Client: A phenylalanine sits among the helical residues of this site, on a DUF6877 domain-containing protein from Clostridioides. My binder is an antibody Fv.

Target: MKNTGNKVEINNIRELNDALNKYDIPFGILSDVDRRICDWMATGGNEDDAYIKQQYRYVENFINRFCD

Starting design: VH: QVQLQQSGPELVKPGASVKISCKASGYTFIKYTMNWVKQRPGQGLEWIGRIGTLHGYTNYSEKFKGKATLTADKSSSTAYMHLSSLTSVDSAVYFCARGDGVILLSGLMEYWGQGTSVTVSS VL: DILLTQSPAILSVSPGERVSLSCRASQSISDDLHWYQQRTNGSPRPLIKYASTLMSGIPSRFSGSGSGTDFTLNINSVESEDIADYFCQQSSSTTPTFGAGTKLELK

Predicted starting complex, target first:
Amino acid sequence: MKNTGNKVEINNIRELNDALNKYDIPFGILSDVDRRICDWMATGGNEDDAYIKQQYRYVENFINRFCD
Amino acid sequence: QVQLQQSGPELVKPGASVKISCKASGYTFIKYTMNWVKQRPGQGLEWIGRIGTLHGYTNYSEKFKGKATLTADKSSSTAYMHLSSLTSVDSAVYFCARGDGVILLSGLMEYWGQGTSVTVSS
Amino acid sequence: DILLTQSPAILSVSPGERVSLSCRASQSISDDLHWYQQRTNGSPRPLIKYASTLMSGIPSRFSGSGSGTDFTLNINSVESEDIADYFCQQSSSTTPTFGAGTKLELK
């Protein structure tokens, strides 16, 4: 997880995990992201895939809109 | 004060099964995966598998498929490993180890239980 | 599986010496490499995460370096409490693996 002034950026799984731990993320979002990533990886997906990067933006957008 | 408290030592006969528990405290159980690791003297550390505690998704080392079964009980913040059809090569210390996040991907194993000794003897 | 090769297997040292422990990966793992200390009859304890980040509470005499395939754990001035086994672990793939360890012992 990277801070760029008032904005959080998430660019990899490590940063995603950091953000999910640092910020008060609603259970529904946490559950959605966990399931989406786990299902993707179970089908042979890769953490560099566009679908995984969309999860970074999902969490990032929530944090930047609704968290300090 | 993250703490992982494992169940006590097991002495069993060949062919038996054991179920080892790992009770977590001091953190939000569903926010972190739980890993299991085997250690035999002189053979180092072997990763057995990982369970996502939120949804119960598992990932196993190929070597331990059919040997180990991982479960988690969110209501008691406890992870379990069931080992079946035990033989002498299963004699080892088994650790639970908390991952560094909720996602079922690899990461640092940040906190470790005290280990559970399993001895399989005839 | 990604093979991690640690060397030396055993390293005998005197207090105050600087030591370097090697971990080499069978393929590039970027910085997804972690170092653990395990004292006799104890559980592994993380020392360094992601090749070079010192864990909270770990003395500054420990440091890590490397990226890709070659990684090093350094102990700047060995103390008697540092006598232990040291393991590297990769997290680059969904199947983590450990090196066989380096046993650090007193001369």
């Amino acid at each position: 997880m990277k801070n760029t002034g008032n904005k959080v950026e998430i660019n990899n799984i490590r940063e995603l995990n950091d953000a999910l731990n640092k910020y008060d993320i609603p259970f529904g979002i946490l559950s959605d992201v966990d399931r989406r990533i786990c299902d993707w990886m179970a089908t042979g997906g890769n953490e560099d895939d566009a679908y995984i990067k969309q999860q970074y933006r999902y969490v990032e957008n929530f944090i930047n809109r609704f968290c300090d | 004060q993250v703490q992982l408290q494992q169940s006590g030592p097991e002495l069993v006969k060949p062919g038996a099964s054991v179920k080892i528990s790992c009770k977590a405290s001091g953190y939000t159980f569903i926010k972190y995966t739980m890993n299991w690791v085997k250690q035999r003297p002189g053979q180092g550390l072997e990763w057995i598998g990982r369970i996502g505690t939120l949804h119960g998704y598992t990932n196993y080392s190929e070597k331990f498929k059919g040997k180990a079964t991982l479960t988690a009980d969110k209501s008691s913040s406890t992870a379990y490993m069931h080992l079946s059809s035990l033989t002498s090569v299963d004699s080892a210390v088994y650790f639970c180890a908390r991952g560094d996040g909720v996602i079922l991907l690899s990461g640092l194993m940040e906190y470790w239980g005290q280990g559970t000794s399993v001895t399989v003897s005839s | 599986d990604i093979l991690l090769t640690q060397s030396p297997a055993i390293l005998s040292v005197s207090p105050g010496e600087r030591v370097s422990l090697s971990c080499r990966a069978s393929q590039s793992i970027s910085d997804d490499l972690h170092w653990y200390q395990q004292r006799t009859n104890g559980s592994p304890r993380p020392l360094i995460k992601y090749a070079s980040t010192l864990m909270s509470g770990i003395p500054s005499r420990f440091s890590g370096s490397g990226s890709g395939t070659d990684f090093t754990l350094n102990i700047n001035s060995v103390e008697s409490e540092d006598i232990a086994d040291y393991f590297c672990q990769q997290s680059s793939s969904t199947t983590p693996t450990f090196g066989a360890g380096t046993k650090l012992e007193l001369k």

Consultant: That is target F27, which the binder meets with HC I30 and HC L54. HC and LC mark the antibody's heavy and light chains, each numbered sequentially, and unprefixed residues are the target's. Structures and outcomes are all computed, not measured, with each effect resting on a model's score for the predicted interface.

Client: LC D31, in CDR-L1, forms a salt bridge with R14. What does LC D31L do?

Consultant: It is predicted to be harmful. The model cannot place this variant with confidence, so its contacts are unknown, but leucine has no charge to pair with arginine.

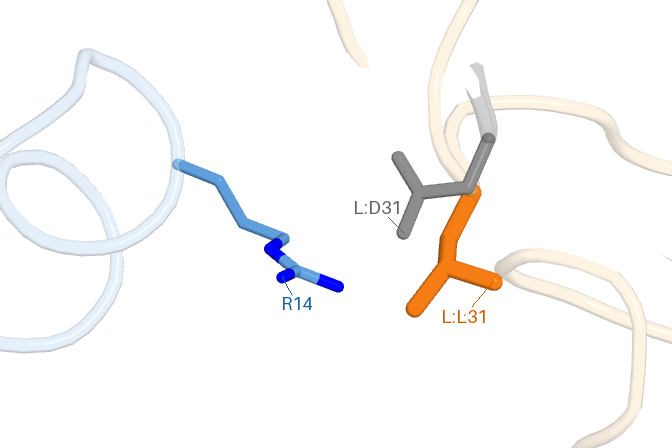
LC D31L beside target R14, with the old side chain gray, the new one orange and the target's residues blue. Dashes in these pictures mark polar contacts in a single prediction; the description keeps to bonds found in a majority of the models.

Client: What about HC K31T? That CDR-H1 lysine hydrogen-bonds to the backbone of L20.

Consultant: Predicted affinity is far lower, and again no reliable pose emerges. Threonine is probably too short to reach that backbone.

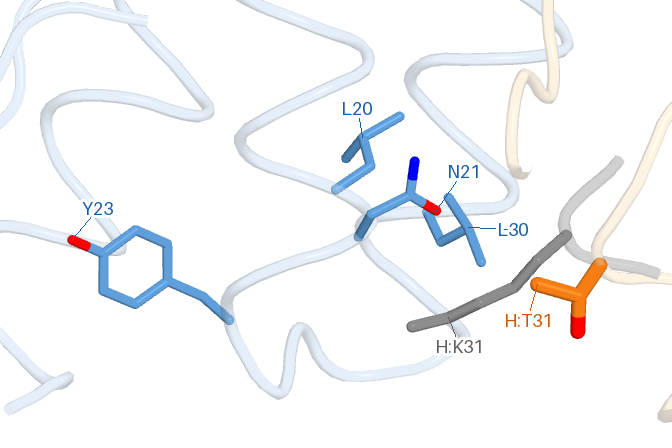
HC K31T with target L20, N21, Y23 and L30.

Client: HC G101, in CDR-H3, only grazes N17 and N21. How does HC G101P fare?

Consultant: It underperforms in silico. Proline packs against L20 and N21, and its loop neighbors gain contacts, but HC L54 loses L30, and both it and HC H55 stop packing on D34. The rigid ring may shift how the antibody sits.

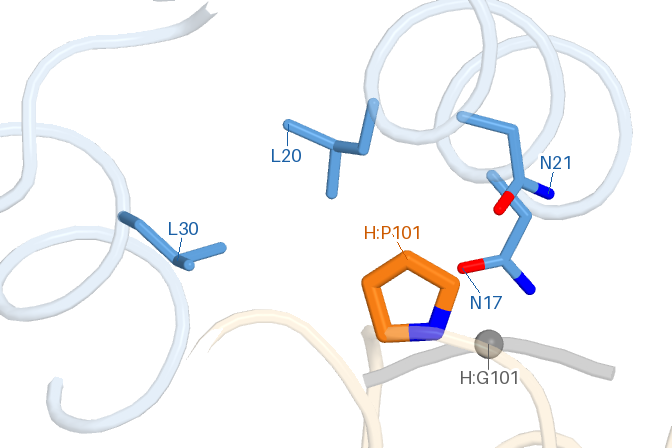
HC G101P with target N17, L20, N21 and L30.

Client: Suppose the aspartate paired with R14 becomes serine, LC D31S?

Consultant: That is inferior by the score. Serine finds no lasting contact, and HC V102 loses its backbone hydrogen bond to N17. With leucine also falling short, the charge seems useful in the starting design, which remains the working design.

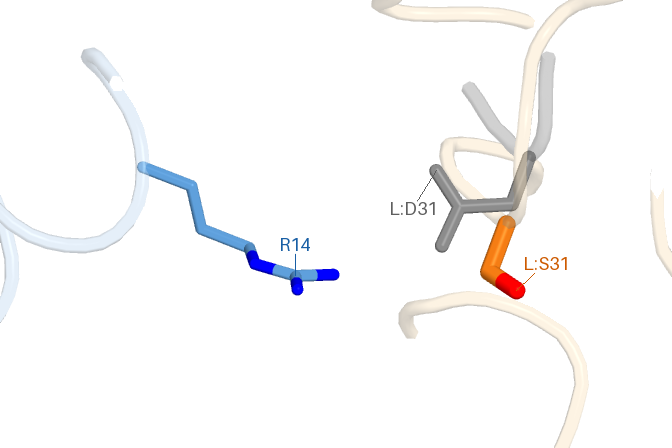
LC D31S beside target R14.

Client: And HC D100E? This CDR-H3 aspartate has little contact with N17 and N21.

Consultant: It is predicted to be advantageous and becomes the working design. HC E100 hydrogen-bonds to both asparagines through its backbone, although HC I103 loses its own bond to N17. Since the charge is unchanged, the longer side chain may help by letting the loop settle differently.

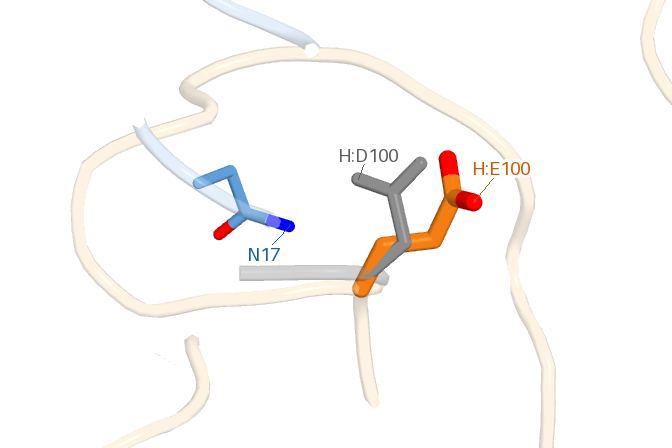
HC D100E beside target N17.

Client: HC H55, in CDR-H2, hydrogen-bonds to S31 and R35 and packs against both, plus D34. What happens with HC H55L?

Consultant: It is predicted to be severely damaging. Leucine still rests on D34 and R35, but loses S31 and all the hydrogen bonds. In this setting, that packing apparently cannot replace what histidine supplies.

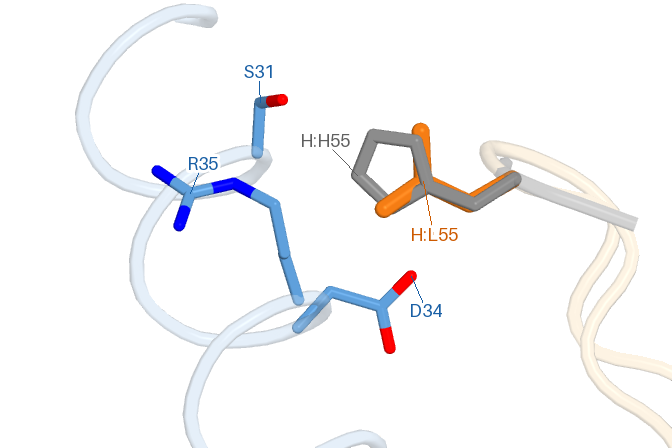
HC H55L with target S31, D34 and R35.

Client: In the working design, HC Y32 of CDR-H1 just brushes N21. What of HC Y32R?

Consultant: Predicted affinity is lower. Arginine hydrogen-bonds to N21, and HC Y57 and HC V102 gain packing, so the contacts do not explain the drop.

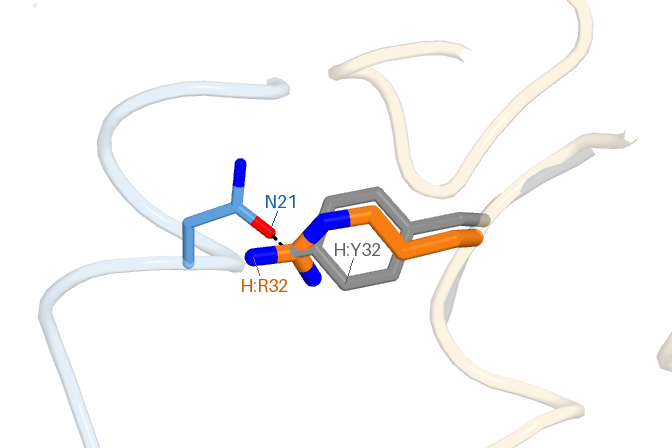
HC Y32R beside target N21.

Client: HC L104, in CDR-H3, now lies against I13 and N17. What does HC L104P do?

Consultant: It outperforms in silico, so the working design becomes HC D100E/L104P. Proline packs on C38, HC V102 reaches L20, and HC I103 gains I13 and recovers its backbone bond to N17. The ring may hold the loop in a shape that suits these nonpolar residues. The gain comes despite loss of the salt bridge between LC D31 and R14.

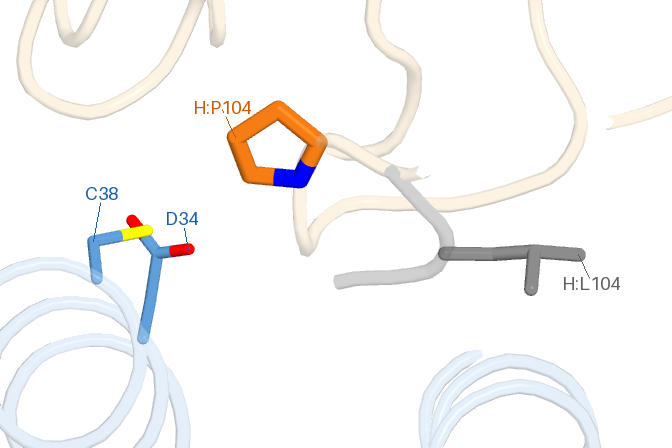
HC L104P with target D34 and C38, the old binder laid onto the new pose.

Client: HC H55 now packs on and hydrogen-bonds to S31, D34 and R35. How does HC H55L fare on this background?

Consultant: Here it is predicted to be tolerated, with about the same score, and histidine stays. Leucine makes no hydrogen bonds but packs against all three residues, including S31, which it missed before. That fuller fit may compensate. The same edit can cost very different amounts once another loop changes.

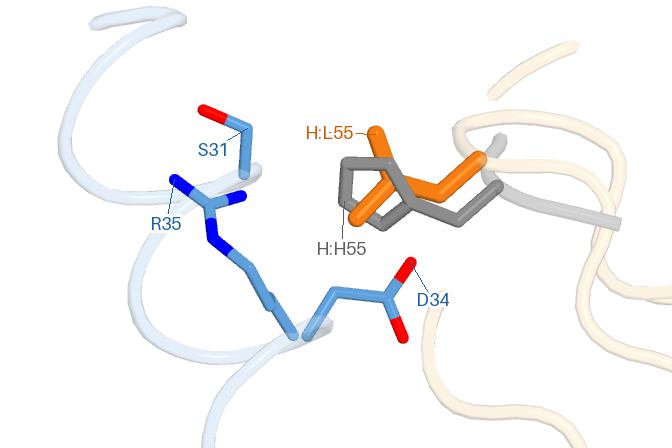
HC H55L on the HC D100E/L104P background, with target S31, D34 and R35.

Client: What about HC G101S, at the glycine that skims N17 and N21?

Consultant: It is far inferior by the score. Serine packs on N17 and hydrogen-bonds to it, but HC V102 loses its backbone bond to that residue, and HC H55 its bond to D34. Taken with proline, this suggests the loop needs glycine's small size or backbone freedom.

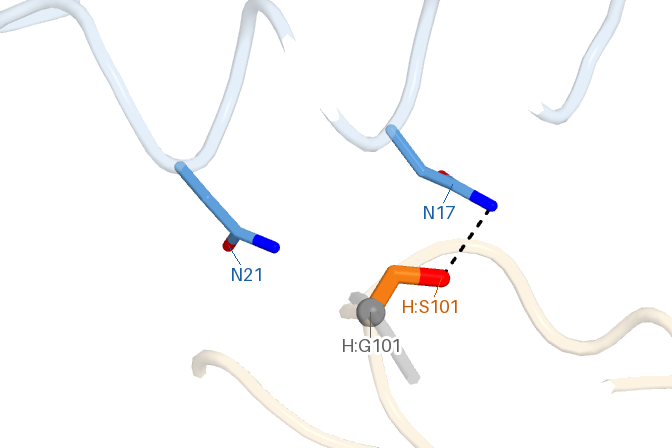
HC G101S with target N17 and N21.

Client: HC L54, in CDR-H2, sits against F27, S31 and D34. And HC L54V?

Consultant: It is predicted to be harmless but brings no clear gain, so leucine stays. Valine keeps F27 and S31 and trades D34 for L30, while small gains and losses appear elsewhere. Either aliphatic side chain seems able to cover the phenylalanine.

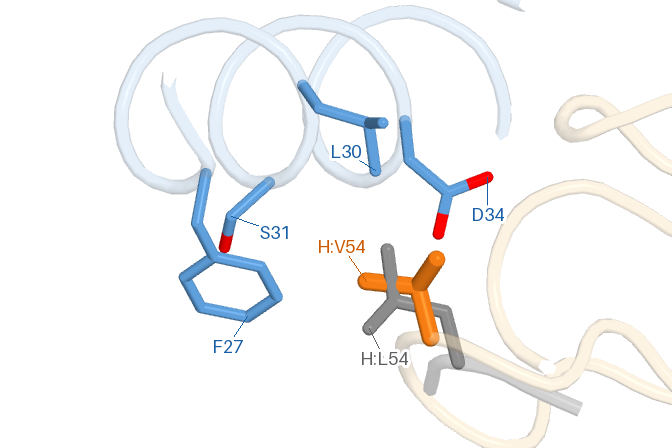
HC L54V with target F27, L30, S31 and D34.

Client: HC Y32 packs on N21 at this stage. What does HC Y32L give?

Consultant: The variant underperforms in silico. Leucine hardly reaches N21, HC L54 loses S31 and HC I103 loses L16, though the R14 salt bridge returns. As arginine also scores lower, tyrosine's flat ring may be the better shape here.

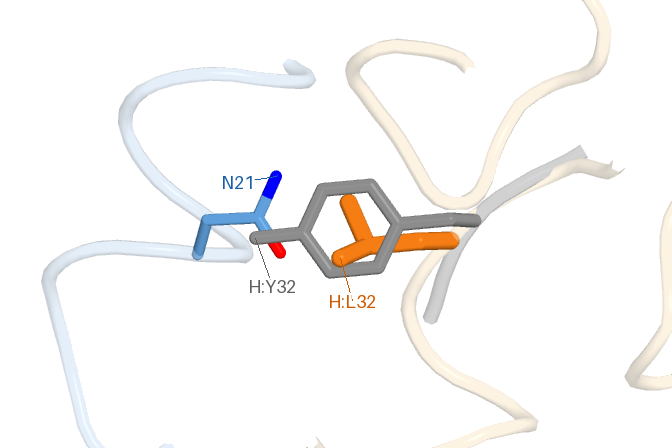
HC Y32L beside target N21.

Client: HC V102, in CDR-H3, packs on L20 and bonds to N17 through its backbone. How about HC V102L?

Consultant: Predicted affinity is essentially unchanged, and valine is kept. Leucine preserves both interactions and adds L30 and D34, while HC I103 also packs more widely. There seems to be room for it, but no reward.

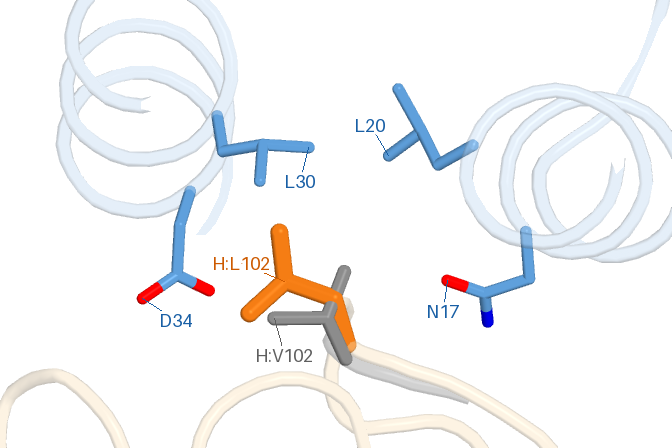
HC V102L with target N17, L20, L30 and D34.

Client: What if the histidine contacting S31, D34 and R35 becomes glutamine, HC H55Q?

Consultant: That is predicted to be very harmful. Glutamine hydrogen-bonds to S31 and packs on R35, but loses D34 and the bond to R35. Polarity alone appears insufficient: the one tolerated replacement packs against all three residues, and both damaging ones leave one uncovered.

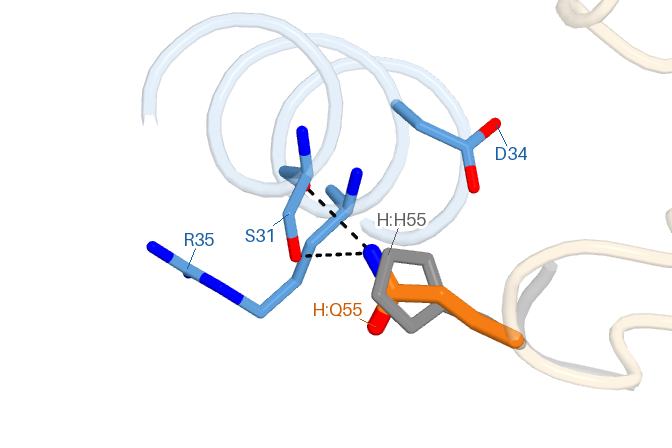
HC H55Q with target S31, D34 and R35.

Client: And HC V102I, at the valine touching L20 and bonded to N17?

Consultant: It is inferior by the score. Isoleucine makes the same contacts as leucine, so these do not account for the difference. HC L54 does lose D34, hinting that the branching pattern affects how neighboring loops fit.

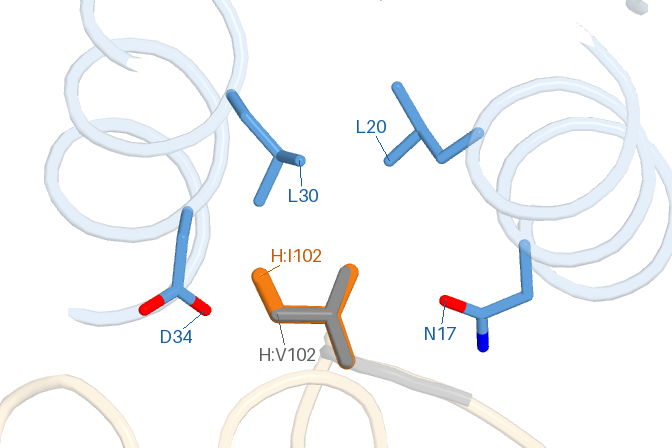
HC V102I with target N17, L20, L30 and D34.

Client: Which design comes out best overall?

Consultant: HC D100E/L104P. It is far superior to the start by the score, with a moderately confident predicted interface.

Its sequence: VH: QVQLQQSGPELVKPGASVKISCKASGYTFIKYTMNWVKQRPGQGLEWIGRIGTLHGYTNYSEKFKGKATLTADKSSSTAYMHLSSLTSVDSAVYFCARGEGVIPLSGLMEYWGQGTSVTVSS VL: DILLTQSPAILSVSPGERVSLSCRASQSISDDLHWYQQRTNGSPRPLIKYASTLMSGIPSRFSGSGSGTDFTLNINSVESEDIADYFCQQSSSTTPTFGAGTKLELK

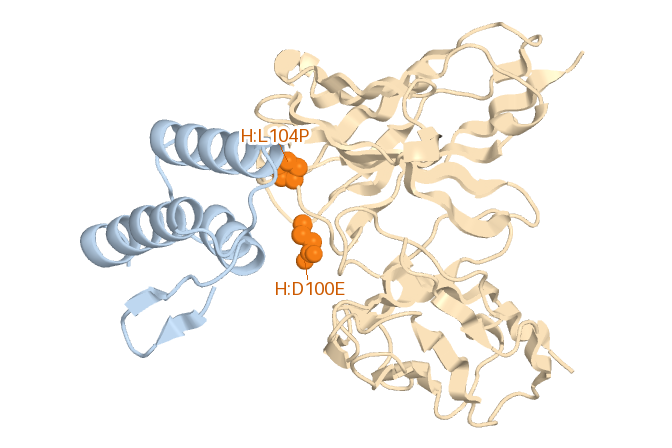
The whole final complex, target pale blue and binder pale orange, with side chains that differ from the start as orange spheres.

Client: So what does this target want from a binder?

Consultant: The predictions favor a CDR-H3 that offers backbone hydrogen bonds to N17 and N21 and nonpolar side chains to I13, L16, L20, I37 and C38. That means HC E100, HC G101, valine or leucine at HC 102, and HC P104. HC I103 and HC L105 also pack there, though neither is varied.

They also favor HC K31 reaching the L20 backbone, HC Y32 against N21, leucine or valine at HC 54 over F27, and a side chain at HC 55 spanning S31, D34 and R35, most dependably histidine. Keep LC D31, although its salt bridge is absent from the best model.

Avoid threonine at HC 31, arginine or leucine at HC 32, glutamine at HC 55, proline or serine at HC 101, and isoleucine at HC 102. An added hydrogen bond or wider packing does not by itself raise predicted affinity.